Student: The target is an SMI1/KNR4 family protein from Subtercola, possibly a single domain of it: MDIVDEAVEVLRMVGVSLEAGLSESELRRIEGTFGFRFGPDHRDLLSRVLPLGKGWVDWRHDSDDEIRMRLDRHKDWVLSYVVENDVWGRTWGERPTSLFEAADIAMRHINTWPTLIPLYAHRYMPAEPTEPGAPVLSVHGLDTIFYGTNLAKYFLTEFRLMDWEPPADYGEDRKPPWSQLEFWFGEPDFW

The starting minibinder is: MAKYVLAYINGRLTEVELTDEGELRFNDKVFHAKRDDLEKDGYRVRTFYDEDGETIAFAFIRI

Folding the sequences together gives this model.
């Protein structure tokens, strides 16, 4: 059974509210409006079903500004640490003394980060380029962890149909096999 | 006073409306403010939350 077939079956089994999947024209509008492309499993999921309810993104009915708030939520959370707690990335150079300048520099860097697309709650999947079988990440403020080694295992874990297991393929250093995900796990002392 | 302030929201510094009660109005929604402002670097910084308690914006209010 492929990953997305299983993922859809899990959502149906646990009773998540589902609408008909997004049409190709709806998917292209979203991708064009927000400037990204869904990774293949995420895109395939949304083409088959649109999950709705608390924690989900309503890609069809929410306004573009509401969706943009969800897309940017994890970055805004990081920026709050920059502003409130003087958090500063090691590669950002000297933090300026002006709060405005600090926030502006930080957001310029944060906006270059590889795109993560919200899936459910604080869980994200990478945008293209990525291969099928991409993991699901949990992003909480300054912390990023794997929350599922693929989409189906993520849903099984999230809805308590299996216990969370560490990714077997990533070894003890937790380095992912996808080069674009190295950003999220590659620098333990970045802050 | 100013009904509009500068705030970081949606990854950009944007001029946004405050209600008479000091809450943030954006796209016909009102977002609740954190009880206490942070005074920092010549600004009073107000943080705003959505219905789930997630930080969604902070405004820079000149002291």

Where is the site?

Tutor: It is a mostly helical surface spanning Asp65 to Glu84 and Thr97 to Asn111. The binder ends at residue 63, so every higher number here belongs to the target. All structures and outcomes are computed, and real binding may differ.

Student: What does p.Leu38Thr do, in the binder's fifth strand?

Tutor: It scores below the starting design. Neither version is reliably placed on the target, so contacts cannot explain the loss.

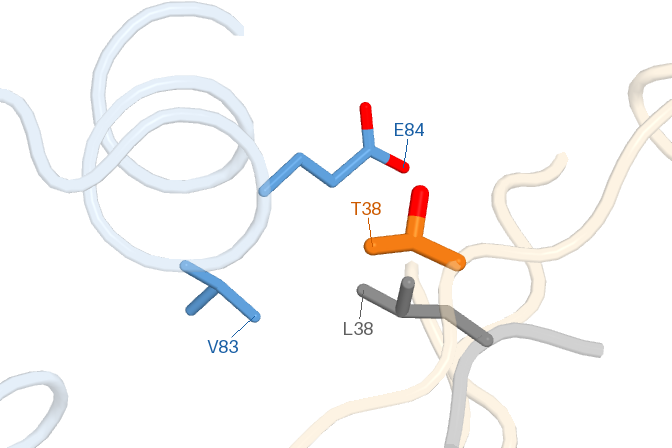
The p.Leu38Thr mutation near target Val83 and Glu84, with the old side chain gray, the new one orange and target residues blue. Here and below, any dashes link polar atoms that lie close in one sampled model; some don't hold up in repeat predictions, and the text doesn't count them.

Student: And p.Thr55Phe, in a loop?

Tutor: That is a large predicted gain, and it becomes the current lead. The binder now adopts a defined position, with Phe55 against Asp76, Trp77 and Ser80 and its backbone hydrogen-bonded to Arg73. The broad ring probably provides an anchor that small, polar threonine cannot.

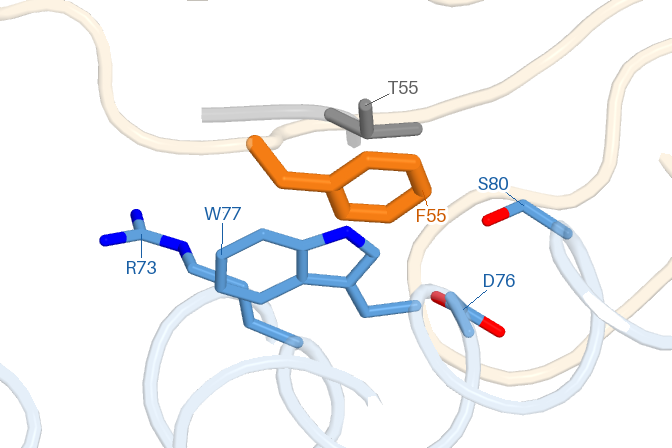
Position 55 in p.Thr55Phe, with target Arg73, Asp76, Trp77 and Ser80.

Student: How about p.Asn10Lys, in another loop?

Tutor: The predicted effect is strongly negative. Asn10 touches Met69 and makes a backbone hydrogen bond to Asp76. Lysine trades both for a salt bridge with Asp65, and neighboring Gly11 loses its own bond to Asp76. The longer side chain seems to unseat the loop.

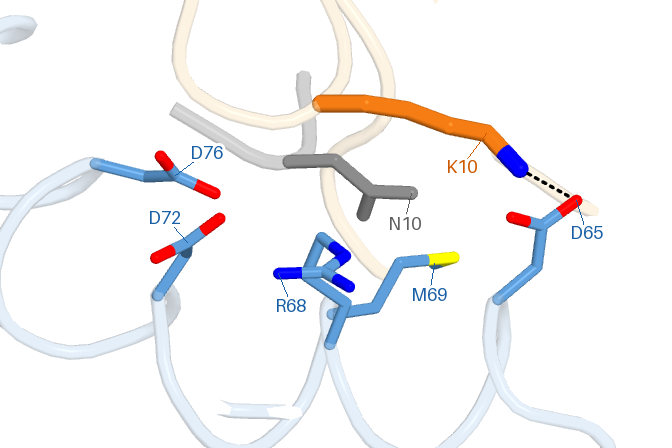
The p.Asn10Lys mutation beside target Asp65, Arg68, Met69, Asp72 and Asp76.

Student: What comes of p.Asp36Pro?

Tutor: It is predicted to be helpful and joins the current lead. Neither residue steadily contacts the target, but Arg35 gains a salt bridge with Glu84, and Lys40 reaches Val83 and the Glu84 backbone. Proline may stiffen this loop and so position its neighbors.

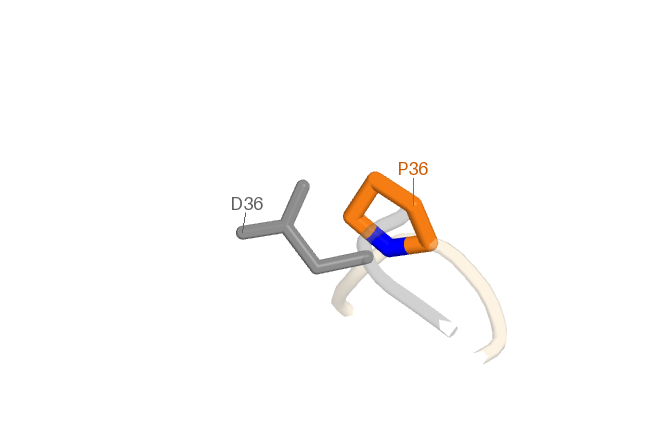
The p.Asp36Pro mutation, with no target residue close enough to draw.

Student: What about p.Leu6Gln/p.Lys40Asp/p.Ile56Pro, all in strands?

Tutor: The score is about level, so the current lead stays. Gln6 gives up leucine's contact with Phe100. Asp40 drops lysine's links to Val83, Glu84 and Asp86, but still touches Leu99 and bonds to its backbone. Position 56 shifts from Met69 to Asp76 and Trp77. Gains and losses may cancel.

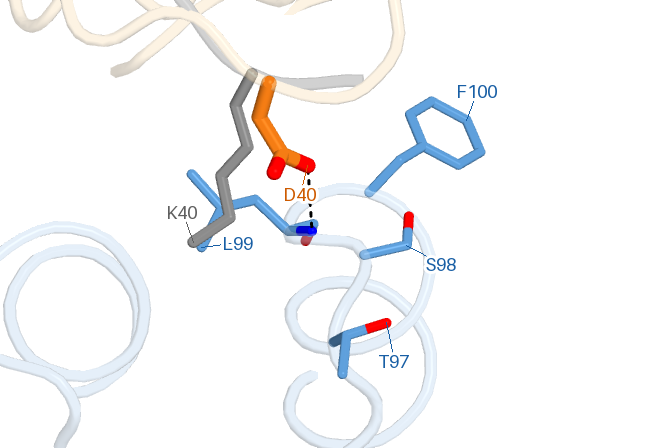
The p.Lys40Asp mutation near target Thr97, Ser98, Leu99 and Phe100, with the old binder laid onto the new pose.

Student: And p.Tyr8Phe, in the first strand?

Tutor: It brings a large predicted loss. Both rings lie against Leu79, Ala103 and Met107, so local contacts do not explain it. Farther away, Lys40 and Phe60 both lose touch with Val83.

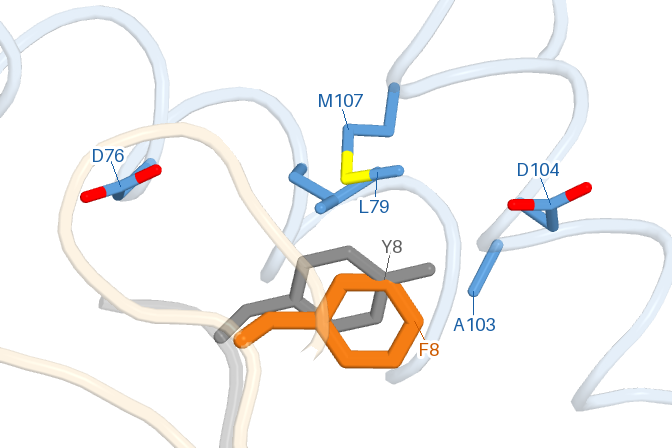
Position 8 in p.Tyr8Phe, with target Asp76, Leu79, Ala103, Asp104 and Met107.

Student: How does p.Ile56Pro fare alone?

Tutor: It scores far below the current lead. Proline leaves Met69 for Asp76, Trp77 and Ser80, while Lys29 loses its salt bridge with Glu66. Proline lacks a backbone NH and may distort this strand.

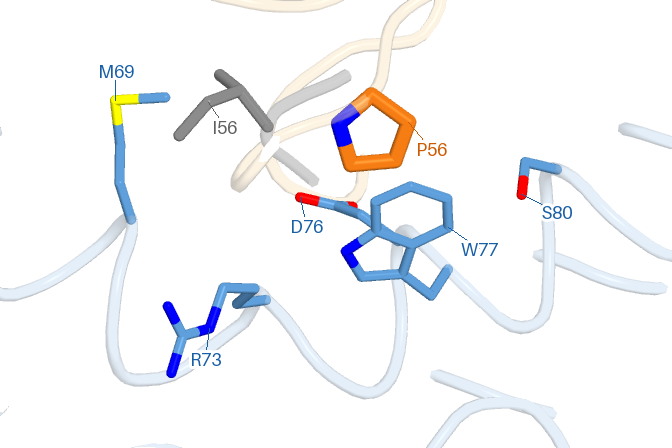
The p.Ile56Pro mutation among target Met69, Arg73, Asp76, Trp77 and Ser80.

Student: What does p.Asn10Lys do now that Pro36 is present?

Tutor: It is again predicted to be very harmful. Asn10 touches Arg68 and Met69 and bonds through its backbone to Asp76, whereas with lysine the binder has no dependable placement at all.

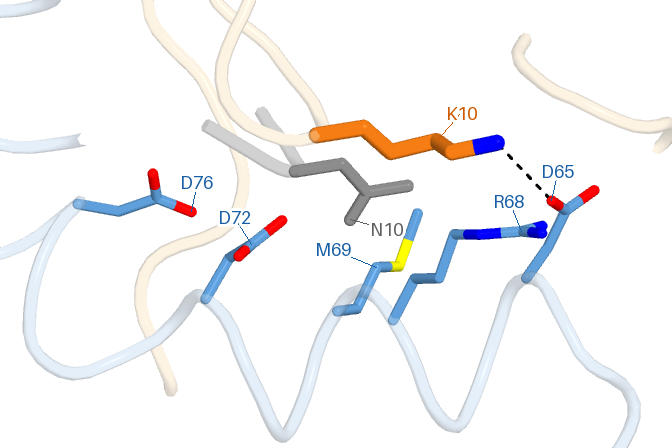
Position 10 in p.Asn10Lys, with target Asp65, Arg68, Met69, Asp72 and Asp76.

Student: And p.Phe26Pro, in the third strand?

Tutor: That design is far inferior by the score. Phe26 rests against Met69, and with proline the binder's position becomes uncertain. Losing the ring, disrupting the strand, or both could be responsible.

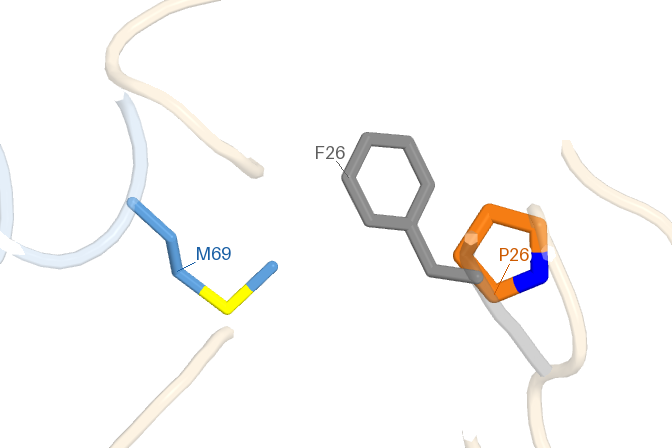
The p.Phe26Pro mutation beside target Met69.

Student: What happens with p.Tyr8Phe/p.Lys40Asp/p.Ile56Pro?

Tutor: The predicted effect is positive, and all three enter the current lead. Phe8 keeps tyrosine's partners and adds Phe100 and Asp104. Asp40 leaves Val83, Glu84 and Asp86 and bonds to the Leu99 backbone, while Pro56 moves from Met69 to Asp76 and Trp77. Since Phe8 and Pro56 each score poorly alone, the benefit appears to depend on context. No round isolates Asp40.

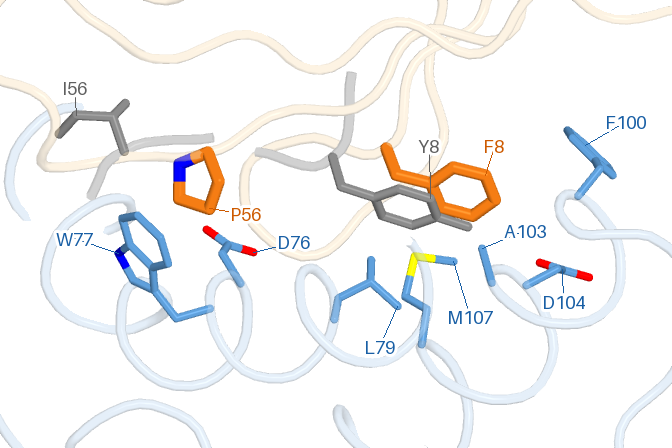
The p.Tyr8Phe/p.Ile56Pro mutations with target Asp76, Trp77, Leu79, Phe100, Ala103, Asp104 and Met107.

Student: How about p.Leu13Ile/p.Phe60Val, both in strands?

Tutor: The pair gives a predicted loss. Ile13 keeps Phe100 and adds Met107, but Val60 retains only Phe100, where phenylalanine also reaches Leu99. Leu6 and Tyr43 lose Phe100 too. Thinner coverage of this hydrophobic patch is a plausible cause, though neither mutation is isolated.

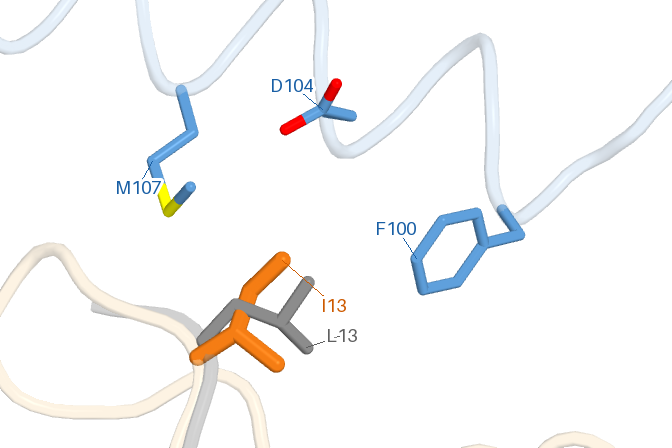
Position 13 in p.Leu13Ile, with target Phe100, Asp104 and Met107.

Student: And p.Leu6His/p.Lys34Gln/p.Phe60Arg?

Tutor: It scores below the current lead. His6 only grazes Phe100, which leucine rests against, and Arg60 keeps Phe100 but loses Leu99. Loop position 34 has no steady partner either way. Polar side chains probably suit this greasy surface poorly.

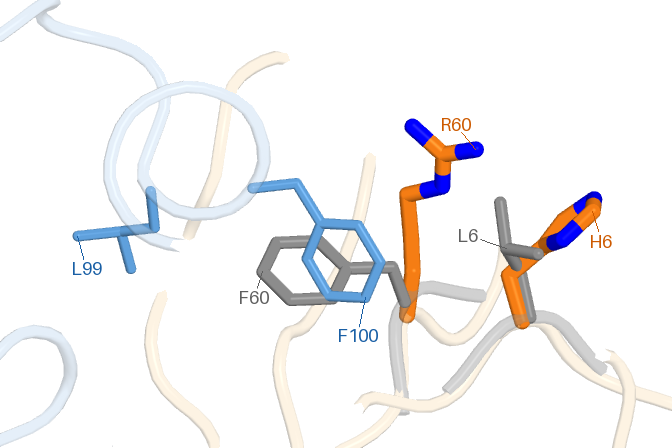
The p.Leu6His/p.Phe60Arg mutations near target Leu99 and Phe100.

Student: What follows from p.Asn10Met/p.Phe26Tyr/p.Asn27Lys?

Tutor: The predicted loss is large. Met10 still touches Met69 but lacks asparagine's hydrogen bonds to Asp72 and the Arg68 backbone. Tyr26 loses Met69, as does loop residue Lys27, which gains a salt bridge with Asp65. The blame cannot be divided, but here too that bridge accompanies a poorer score.

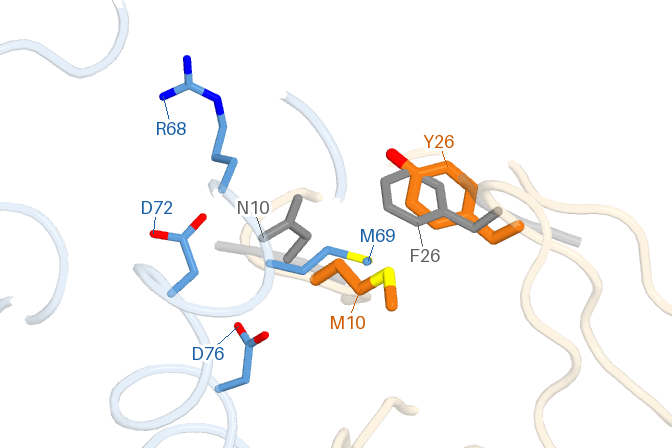
The p.Asn10Met/p.Phe26Tyr mutations with target Arg68, Met69, Asp72 and Asp76.

Student: And p.Gly11Ala/p.Ile63Lys, both in loops?

Tutor: The pair is superior by the score and is carried forward. Ala11 keeps glycine's backbone bonds to Asp76 and Asn111 and adds contact with Asp72 and Lys75, while Asn10 regains its backbone bond to Asp76. Position 63 has no steady target contact before or after. The new methyl may fill a small gap, though its effect is not isolated.

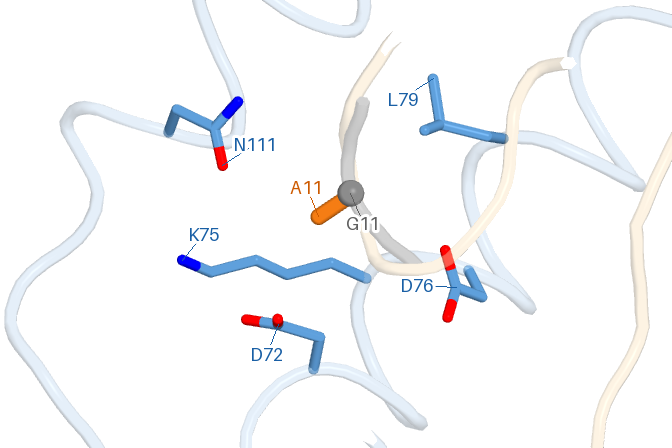
The p.Gly11Ala mutation among target Asp72, Lys75, Asp76, Leu79 and Asn111.

Student: What does p.Phe58Trp do, in the seventh strand?

Tutor: It is predicted to be harmless but no real help, so Phe58 stays. Tryptophan keeps Leu79, Ser80 and Val83, loses Ala103 and hydrogen-bonds to Glu84. Arg35 and Thr47 lose packing against Glu84, perhaps offsetting that bond.

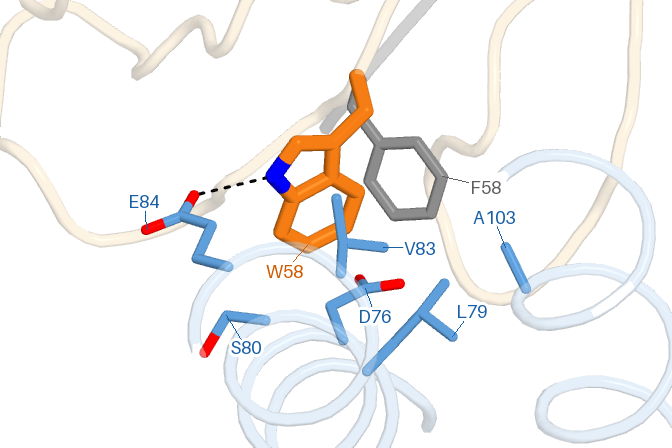
Position 58 in p.Phe58Trp, with target Asp76, Leu79, Ser80, Val83, Glu84 and Ala103.

Student: Which design is best overall?

Tutor: The one carrying p.Tyr8Phe/p.Gly11Ala/p.Asp36Pro/p.Lys40Asp/p.Thr55Phe/p.Ile56Pro/p.Ile63Lys. It scores far above the start and has a confidently predicted interface: MAKYVLAFINARLTEVELTDEGELRFNDKVFHAKRPDLEDDGYRVRTFYDEDGEFPAFAFIRK

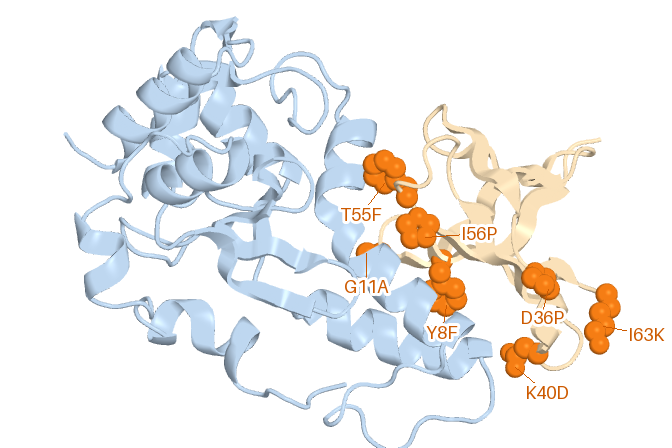
The final complex, with the target pale blue, the binder pale orange and side chains that differ from the start as orange spheres.

Student: So what does this target want from a binder?

Tutor: The predictions favor broad hydrophobic coverage. Phe55 gives the clearest single gain and ends up against Met69, Arg70 and Arg73, with Phe26 also on Met69. Phe8, Leu13, Phe58 and Phe60 cover the patch formed by Leu79, Val83, Leu99, Phe100, Ala103 and Met107, and position 58 tolerates tryptophan.

They also favor compact Asn10 and Ala11, whose backbones bond to Asp76, and polar partners at the edge: Arg35 and Thr47 for Glu84, Glu54 for Arg73, and Asp40 for Ser98 and the backbone beside it. Proline suits loop position 36, while Phe8 and Pro56 are favored only in combination with each other and Asp40.

They disfavor long side chains at position 10, proline at 26, and combinations that make position 60 smaller or charged. A salt bridge with Asp65 is not expected to repay lost contacts around Met69.